# An antibody Fv against a Gynuella sunshinyii lipoprotein

The target, a putative periplasmic or secreted lipoprotein from Gynuella sunshinyii: MAPDYSNDLSARTVGEVMDDNNIEAQVEEDIVASDPIFKDARIRVISHSGKVLIVGQVPEQRLIPIATQIAQKVRKVTSVHNELTVGPKLSAAIKANDSWQAIKVKSRMFTTDNFPSKNINIIVENGIVYLMGRVSKDIAQRAGQIASEVGGVQKVVLLFEEPSKL

The starting Fv: VH: EVQLVESGAEVVKPGASVKMSCKASGYTFSKYIMHWIKQTPGQGLEWIGAIYPEDDLTSYTQKFKVKATLTSDKSSSTAYMQLSSLTSEDSAVYFCARLVSSSVSRSAYWGQGTSVTVSS VL: DIVMTQSPASLTVSLGQRATISCRASKSVQDSKNTDLHWYQQRPGQPPKLLIYLASNLASGVPARFNGSGSGTDFTLNIHPVEEEDAATYYCQHDFYFPVTFGSGTKLEIK

Computed backbone of the complex, before any changes:
Amino acid sequence: MAPDYSNDLSARTVGEVMDDNNIEAQVEEDIVASDPIFKDARIRVISHSGKVLIVGQVPEQRLIPIATQIAQKVRKVTSVHNELTVGPKLSAAIKANDSWQAIKVKSRMFTTDNFPSKNINIIVENGIVYLMGRVSKDIAQRAGQIASEVGGVQKVVLLFEEPSKL
Amino acid sequence: EVQLVESGAEVVKPGASVKMSCKASGYTFSKYIMHWIKQTPGQGLEWIGAIYPEDDLTSYTQKFKVKATLTSDKSSSTAYMQLSSLTSEDSAVYFCARLVSSSVSRSAYWGQGTSVTVSS
Amino acid sequence: DIVMTQSPASLTVSLGQRATISCRASKSVQDSKNTDLHWYQQRPGQPPKLLIYLASNLASGVPARFNGSGSGTDFTLNIHPVEEEDAATYYCQHDFYFPVTFGSGTKLEIK
Repeated sequence: MAPDYSNDLSARTVGEVMDDNNIEAQVEEDIVASDPIFKDARIRVISHSGKVLIVGQVPEQRLIPIATQIAQKVRKVTSVHNELTVGPKLSAAIKANDSWQAIKVKSRMFTTDNFPSKNINIIVENGIVYLMGRVSKDIAQRAGQIASEVGGVQKVVLLFEEPSKL
Repeated sequence: EVQLVESGAEVVKPGASVKMSCKASGYTFSKYIMHWIKQTPGQGLEWIGAIYPEDDLTSYTQKFKVKATLTSDKSSSTAYMQLSSLTSEDSAVYFCARLVSSSVSRSAYWGQGTSVTVSS
Repeated sequence: DIVMTQSPASLTVSLGQRATISCRASKSVQDSKNTDLHWYQQRPGQPPKLLIYLASNLASGVPARFNGSGSGTDFTLNIHPVEEEDAATYYCQHDFYFPVTFGSGTKLEIK
């Protein structure tokens, strides 16, 4: 059952969540179909309100702009943030640590008083925390500060949009 | 006041499973990570893993990934750990704990421990 | 995994003297903002009790004779003056990286 966000302008509607899920699936599928070398890559695609984040590792530098171009062509994508790096796929140990860091950041945010944690997506890849959501500039800065206070977090990248620009 | 109350001691046969509970009170259960720790007599403390009850996200050491299953019930503020395919090596005291986090809590709270004895 | 090596494994200290317990992490448990190293006391038959959090901060209700120090990979717990109630096993612990690990433990006896 989808969360009820009907009273929160910062929250995505059920339709927006469905669109984002479709964007993620389509971008990932199109990237894999574009060149067989992507089978040697780790690609994670996250969409929030049509803003797309691509993280992971590719074997060659040339693949990075290709992933962006593919994502940009997908219906309802409004922007693409490509954070792919050249290198081997992450080890199981690094992925486990990324998951642990995500749990710590999430717990830190949910225990912060008067903070809209439910409107913030937390993604951790190779020790870097990416924050996405539709929140005010003030909340975006606070989210970045909160995430940076968690031990072991190397870098925080803010990928927010403001809800009031409509 | 924060309290973690664990279920009672278990005496079980090899190959069986056991499920123990940890009932939390005095804080918002879903917002804090719940940890599980093993202590064998005469040995130290060994971290098994943790659960974040808000989203039921779990994390396990490689050693316990198959052995242990962590779940929670937010409506009863209770965390659970199930241990499967028990051997004598699983005889220990098992603690649930809410541990320090650098910016969340400056306190730690431990259950009283659940003793598990695997007898042949 | 970060291995937490404590030394000594056991020590006997005279009442009123200083006990010094070290904890060495195989990798730094610190960044520019956090030192995620904690100390616990465990008396026989009891769960661990938090003594020191974030390397050097006393937990609530812990007497000032407990002192934590150190950085990076090398940490120390000092107890001075040692009292009879301090007979226990002491553990360091980190949660900086996955997985969370505890030190091997140091048993303190009072003579």

The site is a helical face running from A96 to T111, together with a neighbouring stretch around S148 to G152. Both antibody chains surround W100. The heavy chain continues along the helix, while light-chain CDR1 and CDR3 reach the second stretch.

All structures and outcomes here are computed predictions, and none comes from an experiment. Numbering is sequential along each chain, and residues without a chain label belong to the target. Each mutant is compared with the parent, the best design up to that point.

## The helix around F110 and R108

Mutant 1 combines heavy-chain E54F and D55Q with light-chain Y97Q. In the parent, the glutamate lies against F110, the aspartate forms a salt bridge with K106, and the tyrosine grazes N97, W100 and Q101. Predicted binding is about the same, so the parent stays. The phenylalanine still meets F110, but the salt bridge is gone. Either that bridge matters little or the other changes offset its loss.

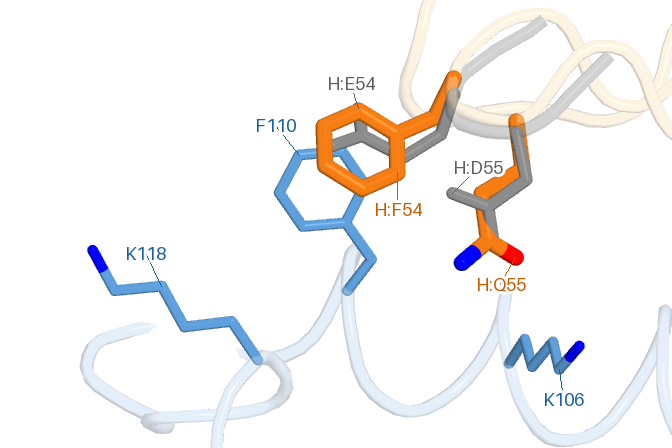
Heavy-chain E54F and D55Q beside K106, F110 and K118, with old side chains in gray, new ones in orange and target residues in blue. Here and below, any dashes link polar atoms that lie close in one sampled model; the text goes by what most predictions agree on, which may be fewer bonds.

Mutant 2 carries heavy-chain K31D and light-chain K33H. The first lysine touches F110 and hydrogen-bonds to S107 through its backbone; the second hydrogen-bonds to S148. This mutant is predicted to bind better and becomes the parent. The aspartate keeps both contacts, and the histidine rests on E149. Removing two positive charges may suit a helix rich in lysine and arginine, though the contacts offer no clear explanation.

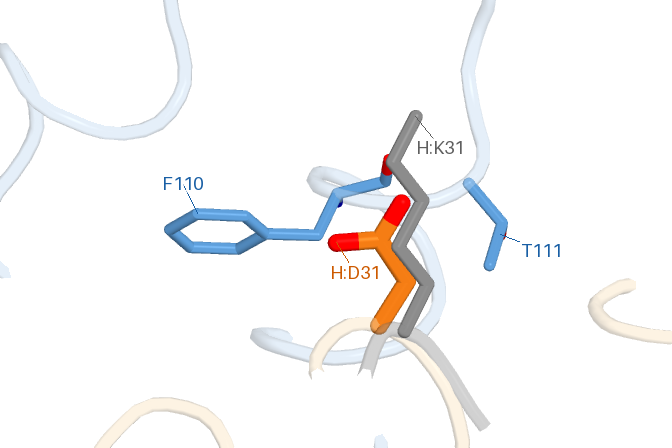
Heavy-chain K31D with F110 and T111.

Mutant 3 makes heavy-chain S101G and S103T plus light-chain V100L. The first serine hardly reaches K104, the second lies against R108 with a backbone hydrogen bond to it, and the valine touches W100. Predicted binding is stronger, and all three mutations are carried forward. The threonine keeps the bond and packs against T111, while the glycine and leucine make little direct contact. Heavy-chain A50 and S59 now meet W100, and heavy-chain S102 meets K104, so the gain may come from a closer overall fit.

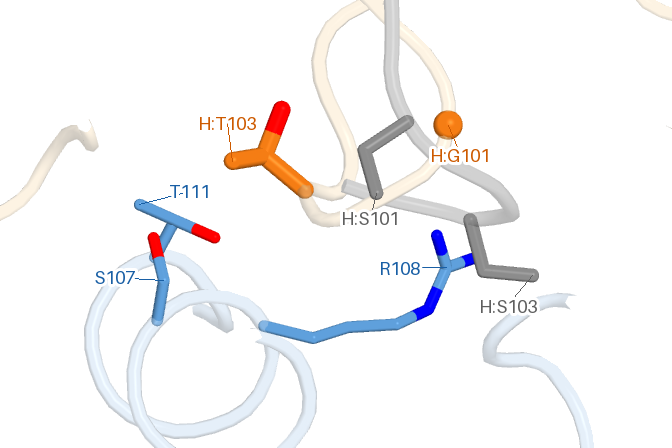
Heavy-chain S103T and S101G near S107, R108 and T111, with the old binder laid onto the new pose.

## Around W100 and K104

In mutant 4, heavy-chain T103S accompanies light-chain N34Y and D95L. The threonine contacts R108 and T111, and the asparagine bonds to the E149 backbone. The aspartate hydrogen-bonds to W100 and forms a salt bridge with K104. The combination is expected to be a weaker binder. Serine keeps the threonine's contacts, and tyrosine trades the E149 bond for packing on G151. Leucine still touches W100 but cannot make the aspartate's polar side-chain interactions, a plausible cause of the loss.

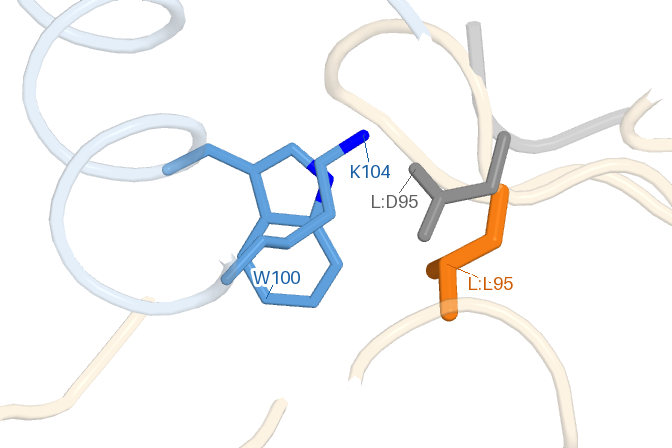
Light-chain D95L with W100 and K104.

Mutant 5 introduces heavy-chain I33M with light-chain D95E and Y97W. The isoleucine spans W100, I103, K104 and S107, the aspartate pairs with K104, and the tyrosine brushes N97 and G152. It is predicted to bind worse. The pose shifts, with methionine lying on S99, W100 and I103 and tryptophan on G152. Glutamate forms no salt bridge despite its charge. The larger side chains may not fit the original pose.

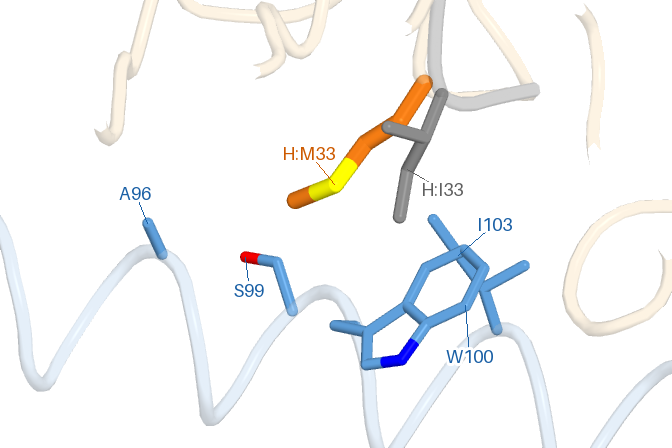
Heavy-chain I33M with A96, S99, W100 and I103, the old binder laid onto the new pose.

## The helix flank and the G151 to Q154 loop

Mutant 6 brings together heavy-chain Y52L and light-chain D31N and F96Y. The parent's tyrosine covers I103, K106 and S107, its aspartate bonds to the G152 backbone, and its phenylalanine lies over G151 and G152. These mutations are predicted to strengthen binding, and this becomes the parent. Leucine adds F110 to the tyrosine's contacts, asparagine bonds to the V153 backbone, and the new tyrosine keeps the glycine packing while hydrogen-bonding to Q154. Any of the three could contribute.

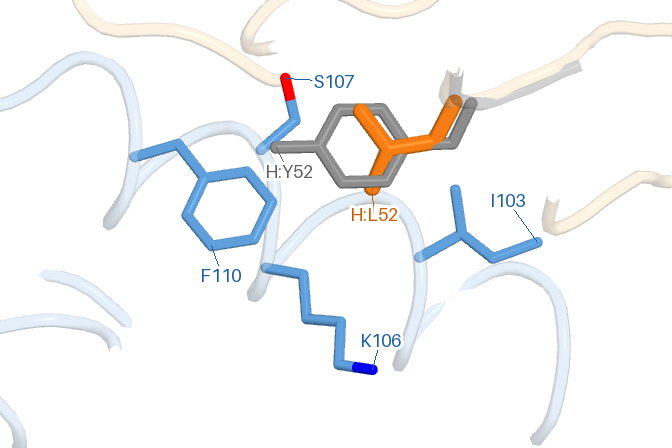
Heavy-chain Y52L with I103, K106, S107 and F110.

Mutant 7 has heavy-chain S59Y and V104L and light-chain F98I. The serine sits against W100, the valine against R108 and T111, and the phenylalanine against A96, N97 and W100. Predicted binding is far weaker. Isoleucine keeps the phenylalanine's partners, but both enlarged heavy-chain residues barely reach the target. Hydrogen bonds to R108 and V153 disappear elsewhere, suggesting that the changed shapes disturb the fit widely.

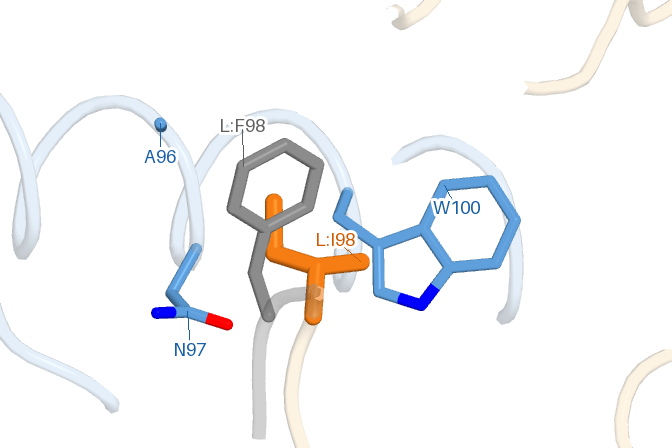
Light-chain F98I with A96, N97 and W100.

Mutant 8 pairs heavy-chain G101S with light-chain D36G and Y97F. The glycine's backbone bonds to R108, the aspartate touches G151, and the tyrosine touches N97. The mutant is expected to be a weaker binder. Neither the serine nor the new glycine holds a steady contact, and phenylalanine moves to G152. Heavy-chain S102 and T103 also lose their bonds to R108, so glycine at heavy-chain 101 may permit a loop shape that serine disfavors.

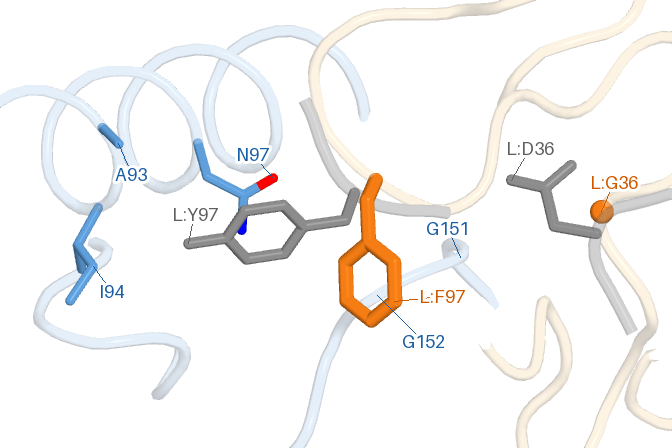
Light-chain Y97F and D36G with A93, I94, N97, G151 and G152.

Mutant 9 reverts heavy-chain position 52 with L52Y and adds heavy-chain G101R. The leucine spans I103 to F110, and the glycine bonds to R108. It is predicted to bind worse. Tyrosine gives up F110. Arginine makes new hydrogen bonds to S107 and T111, but the two following residues again lose theirs to R108. The new bonds apparently do not make up for what is lost.

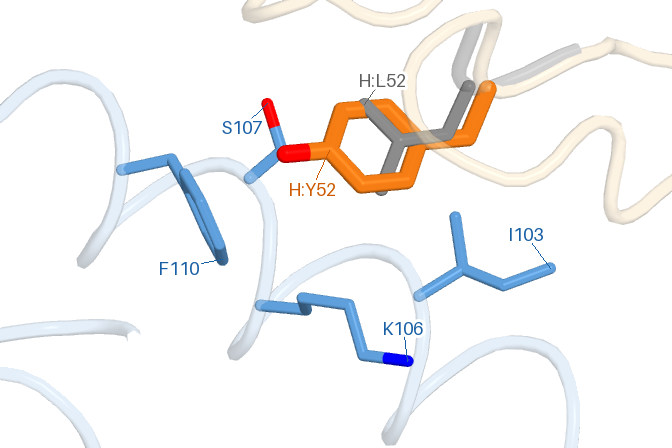
Heavy-chain L52Y with I103, K106, S107 and F110.

Mutant 10 makes heavy-chain T103R and light-chain N31K and D95N. The threonine contacts R108 and T111, the asparagine bonds to V153, and the aspartate engages W100 and K104. Predicted binding is weaker. Arginine finds no steady partner, while lysine keeps the V153 bond. The new asparagine still bonds to W100 but cannot form the K104 salt bridge. All three mutations make the binder more positive, which probably suits this basic helix poorly.

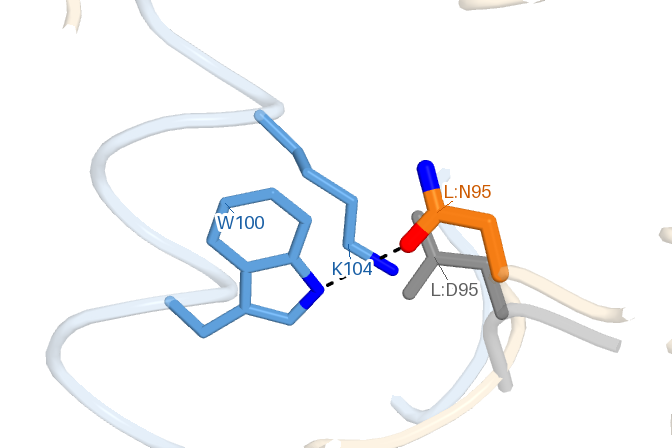
Light-chain D95N with W100 and K104.

Mutant 11 consists of heavy-chain L52M and light-chain N34Y. The leucine touches I103, K106, S107 and F110, whereas the asparagine only skims E149. The pair is predicted to weaken binding. Tyrosine packs on E149 and G151, but light-chain N31 loses its V153 bond. Methionine retains only K106 and S107, which suggests that leucine's branched shape is better at reaching both hydrophobic partners.

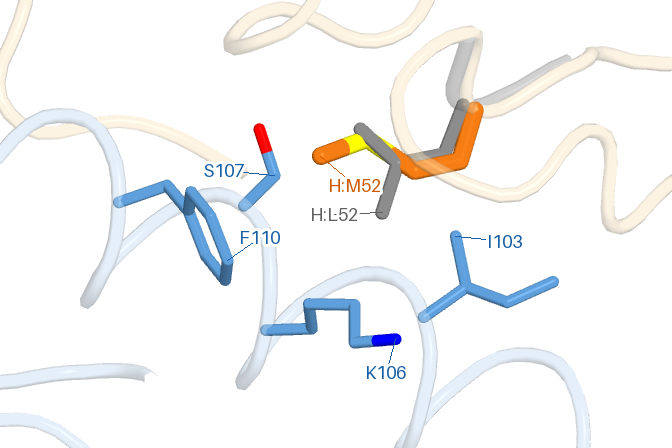
Heavy-chain L52M with I103, K106, S107 and F110.

Mutant 12 carries heavy-chain S59G and S102G with light-chain N31Q. The serines touch W100 and K104 respectively, the second also bonding to the R108 backbone, and the asparagine bonds to V153. It is expected to be a much weaker binder. Glutamine bonds to the backbones of both G152 and V153, and the R108 bond survives, but both serines' packing is lost. The glycines may leave gaps and loosen their loops.

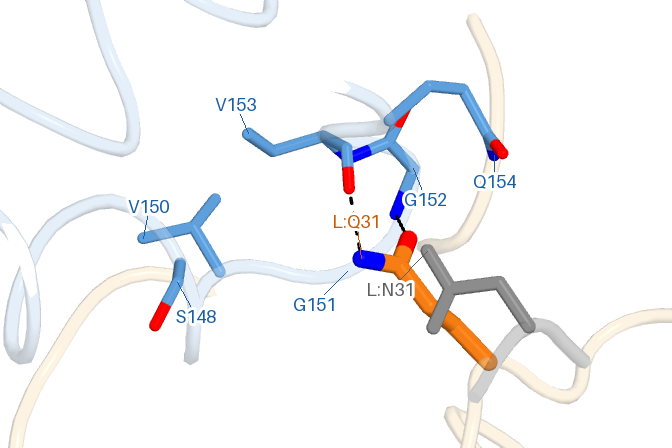
Light-chain N31Q with S148, V150, G151, G152, V153 and Q154.

Mutant 13 changes three contact points through heavy-chain L52K and light-chain N31S and F98M. The old residues meet the I103 to F110 patch, the V153 backbone and the A96 to W100 patch, respectively. Predicted binding is far weaker. The modelled complex is too uncertain for contacts to be assigned. A lysine near K106 and the loss of a ring beside W100 are possible causes, but neither can be singled out.

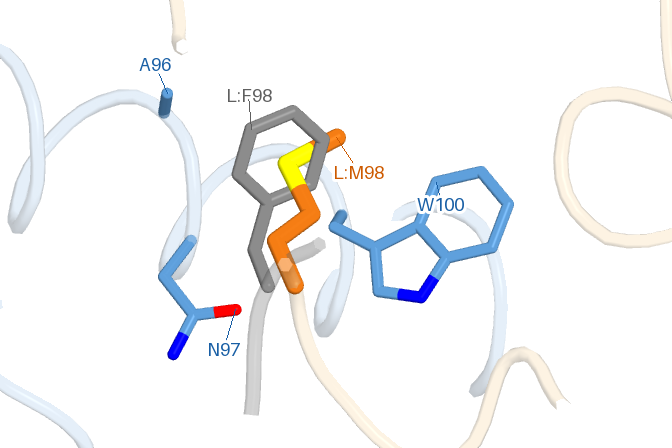
Light-chain F98M with A96, N97 and W100.

## The heavy-chain loops along the helix

Mutant 14 combines heavy-chain I33V and T103L with light-chain Y97H. The isoleucine reaches from W100 to S107, the threonine contacts R108 and T111, and the tyrosine rests on N97. This one is predicted to bind worse. Histidine keeps N97, and leucine touches R108 without the backbone bond. Valine retains only W100, so it may be too short to fill the isoleucine's place.

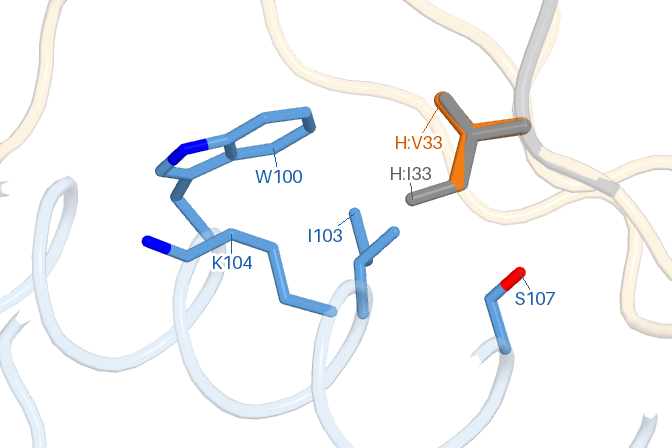
Heavy-chain I33V with W100, I103, K104 and S107.

Mutant 15 introduces heavy-chain D31L and T103Y and light-chain D36L. The first aspartate contacts S107 and F110, the threonine R108 and T111, and the second aspartate G151. Predicted binding is essentially unchanged, and the parent is kept. Both leucines preserve the old contacts, so neither acid seems essential. Tyrosine bonds to S107 and lies across S107, R108 and T111, perhaps compensating for the threonine's lost backbone bond.

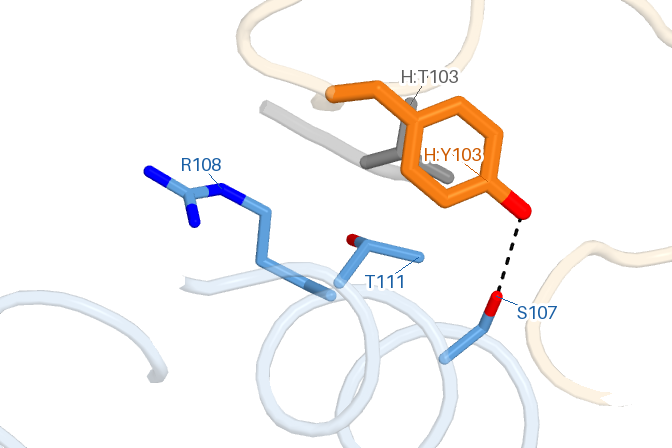
Heavy-chain T103Y with S107, R108 and T111.

Mutant 16 has heavy-chain L57Y and S102G and light-chain H33R. The leucine covers I103 and K106, the serine contacts K104 and R108, and the histidine barely meets S148. The set is predicted to weaken binding. Tyrosine gains a bond to S99 but leaves K106, glycine keeps only the R108 bond, and arginine forms a salt bridge with E149. Heavy-chain A50 and S59 both lose W100, which may outweigh the new polar contacts.

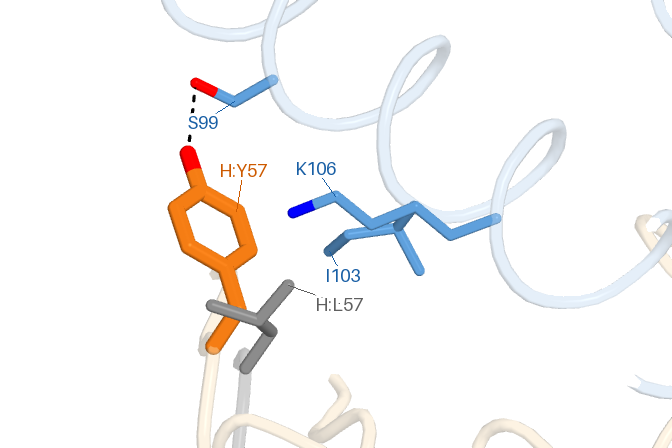
Heavy-chain L57Y with S99, I103 and K106.

## What the target wants from a binder

The best design is mutant 6, which is predicted to bind far better than the start and has a confidently modelled interface. It carries heavy-chain K31D, Y52L, S101G and S103T, and light-chain D31N, K33H, F96Y and V100L.

Its sequence: VH: EVQLVESGAEVVKPGASVKMSCKASGYTFSDYIMHWIKQTPGQGLEWIGAILPEDDLTSYTQKFKVKATLTSDKSSSTAYMQLSSLTSEDSAVYFCARLVGSTVSRSAYWGQGTSVTVSS VL: DIVMTQSPASLTVSLGQRATISCRASKSVQNSHNTDLHWYQQRPGQPPKLLIYLASNLASGVPARFNGSGSGTDFTLNIHPVEEEDAATYYCQHDYYFPLTFGSGTKLEIK

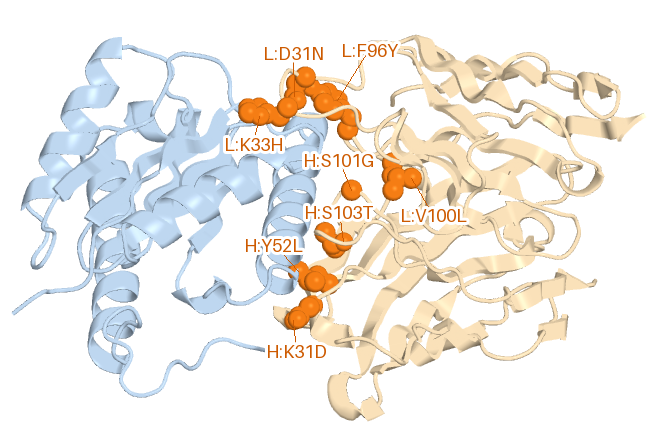
The whole final complex, with the target in pale blue, the binder in pale orange and side chains that differ from the start as orange spheres.

Because mutations came in groups, preferences at single positions are inferences. The predictions favor a close enclosure of W100, with isoleucine at heavy-chain 33, serine at heavy-chain 59 and phenylalanine at light-chain 98. They also favor aspartate at light-chain 95, where it engages both W100 and K104. Every replacement there, even glutamate, loses the salt bridge.

Along the helix, leucine at heavy-chain 52 best spans I103 to F110. Glycine and serine at heavy-chain 101 and 102 support backbone bonds to R108, and position 103 of that chain accepts threonine or, apparently, tyrosine. At the target's loop, the favored pair is light-chain N31, bonding to the V153 backbone, and light-chain Y96, covering G151 and G152 while bonding to Q154.

The predictions argue against added positive charge facing the helix, extra bulk at heavy-chain 57 and 59 or light-chain 34, and glycine in place of the contacting serines. New hydrogen bonds and salt bridges tend not to pay when they come with a loss of the fit around W100, K104 and R108.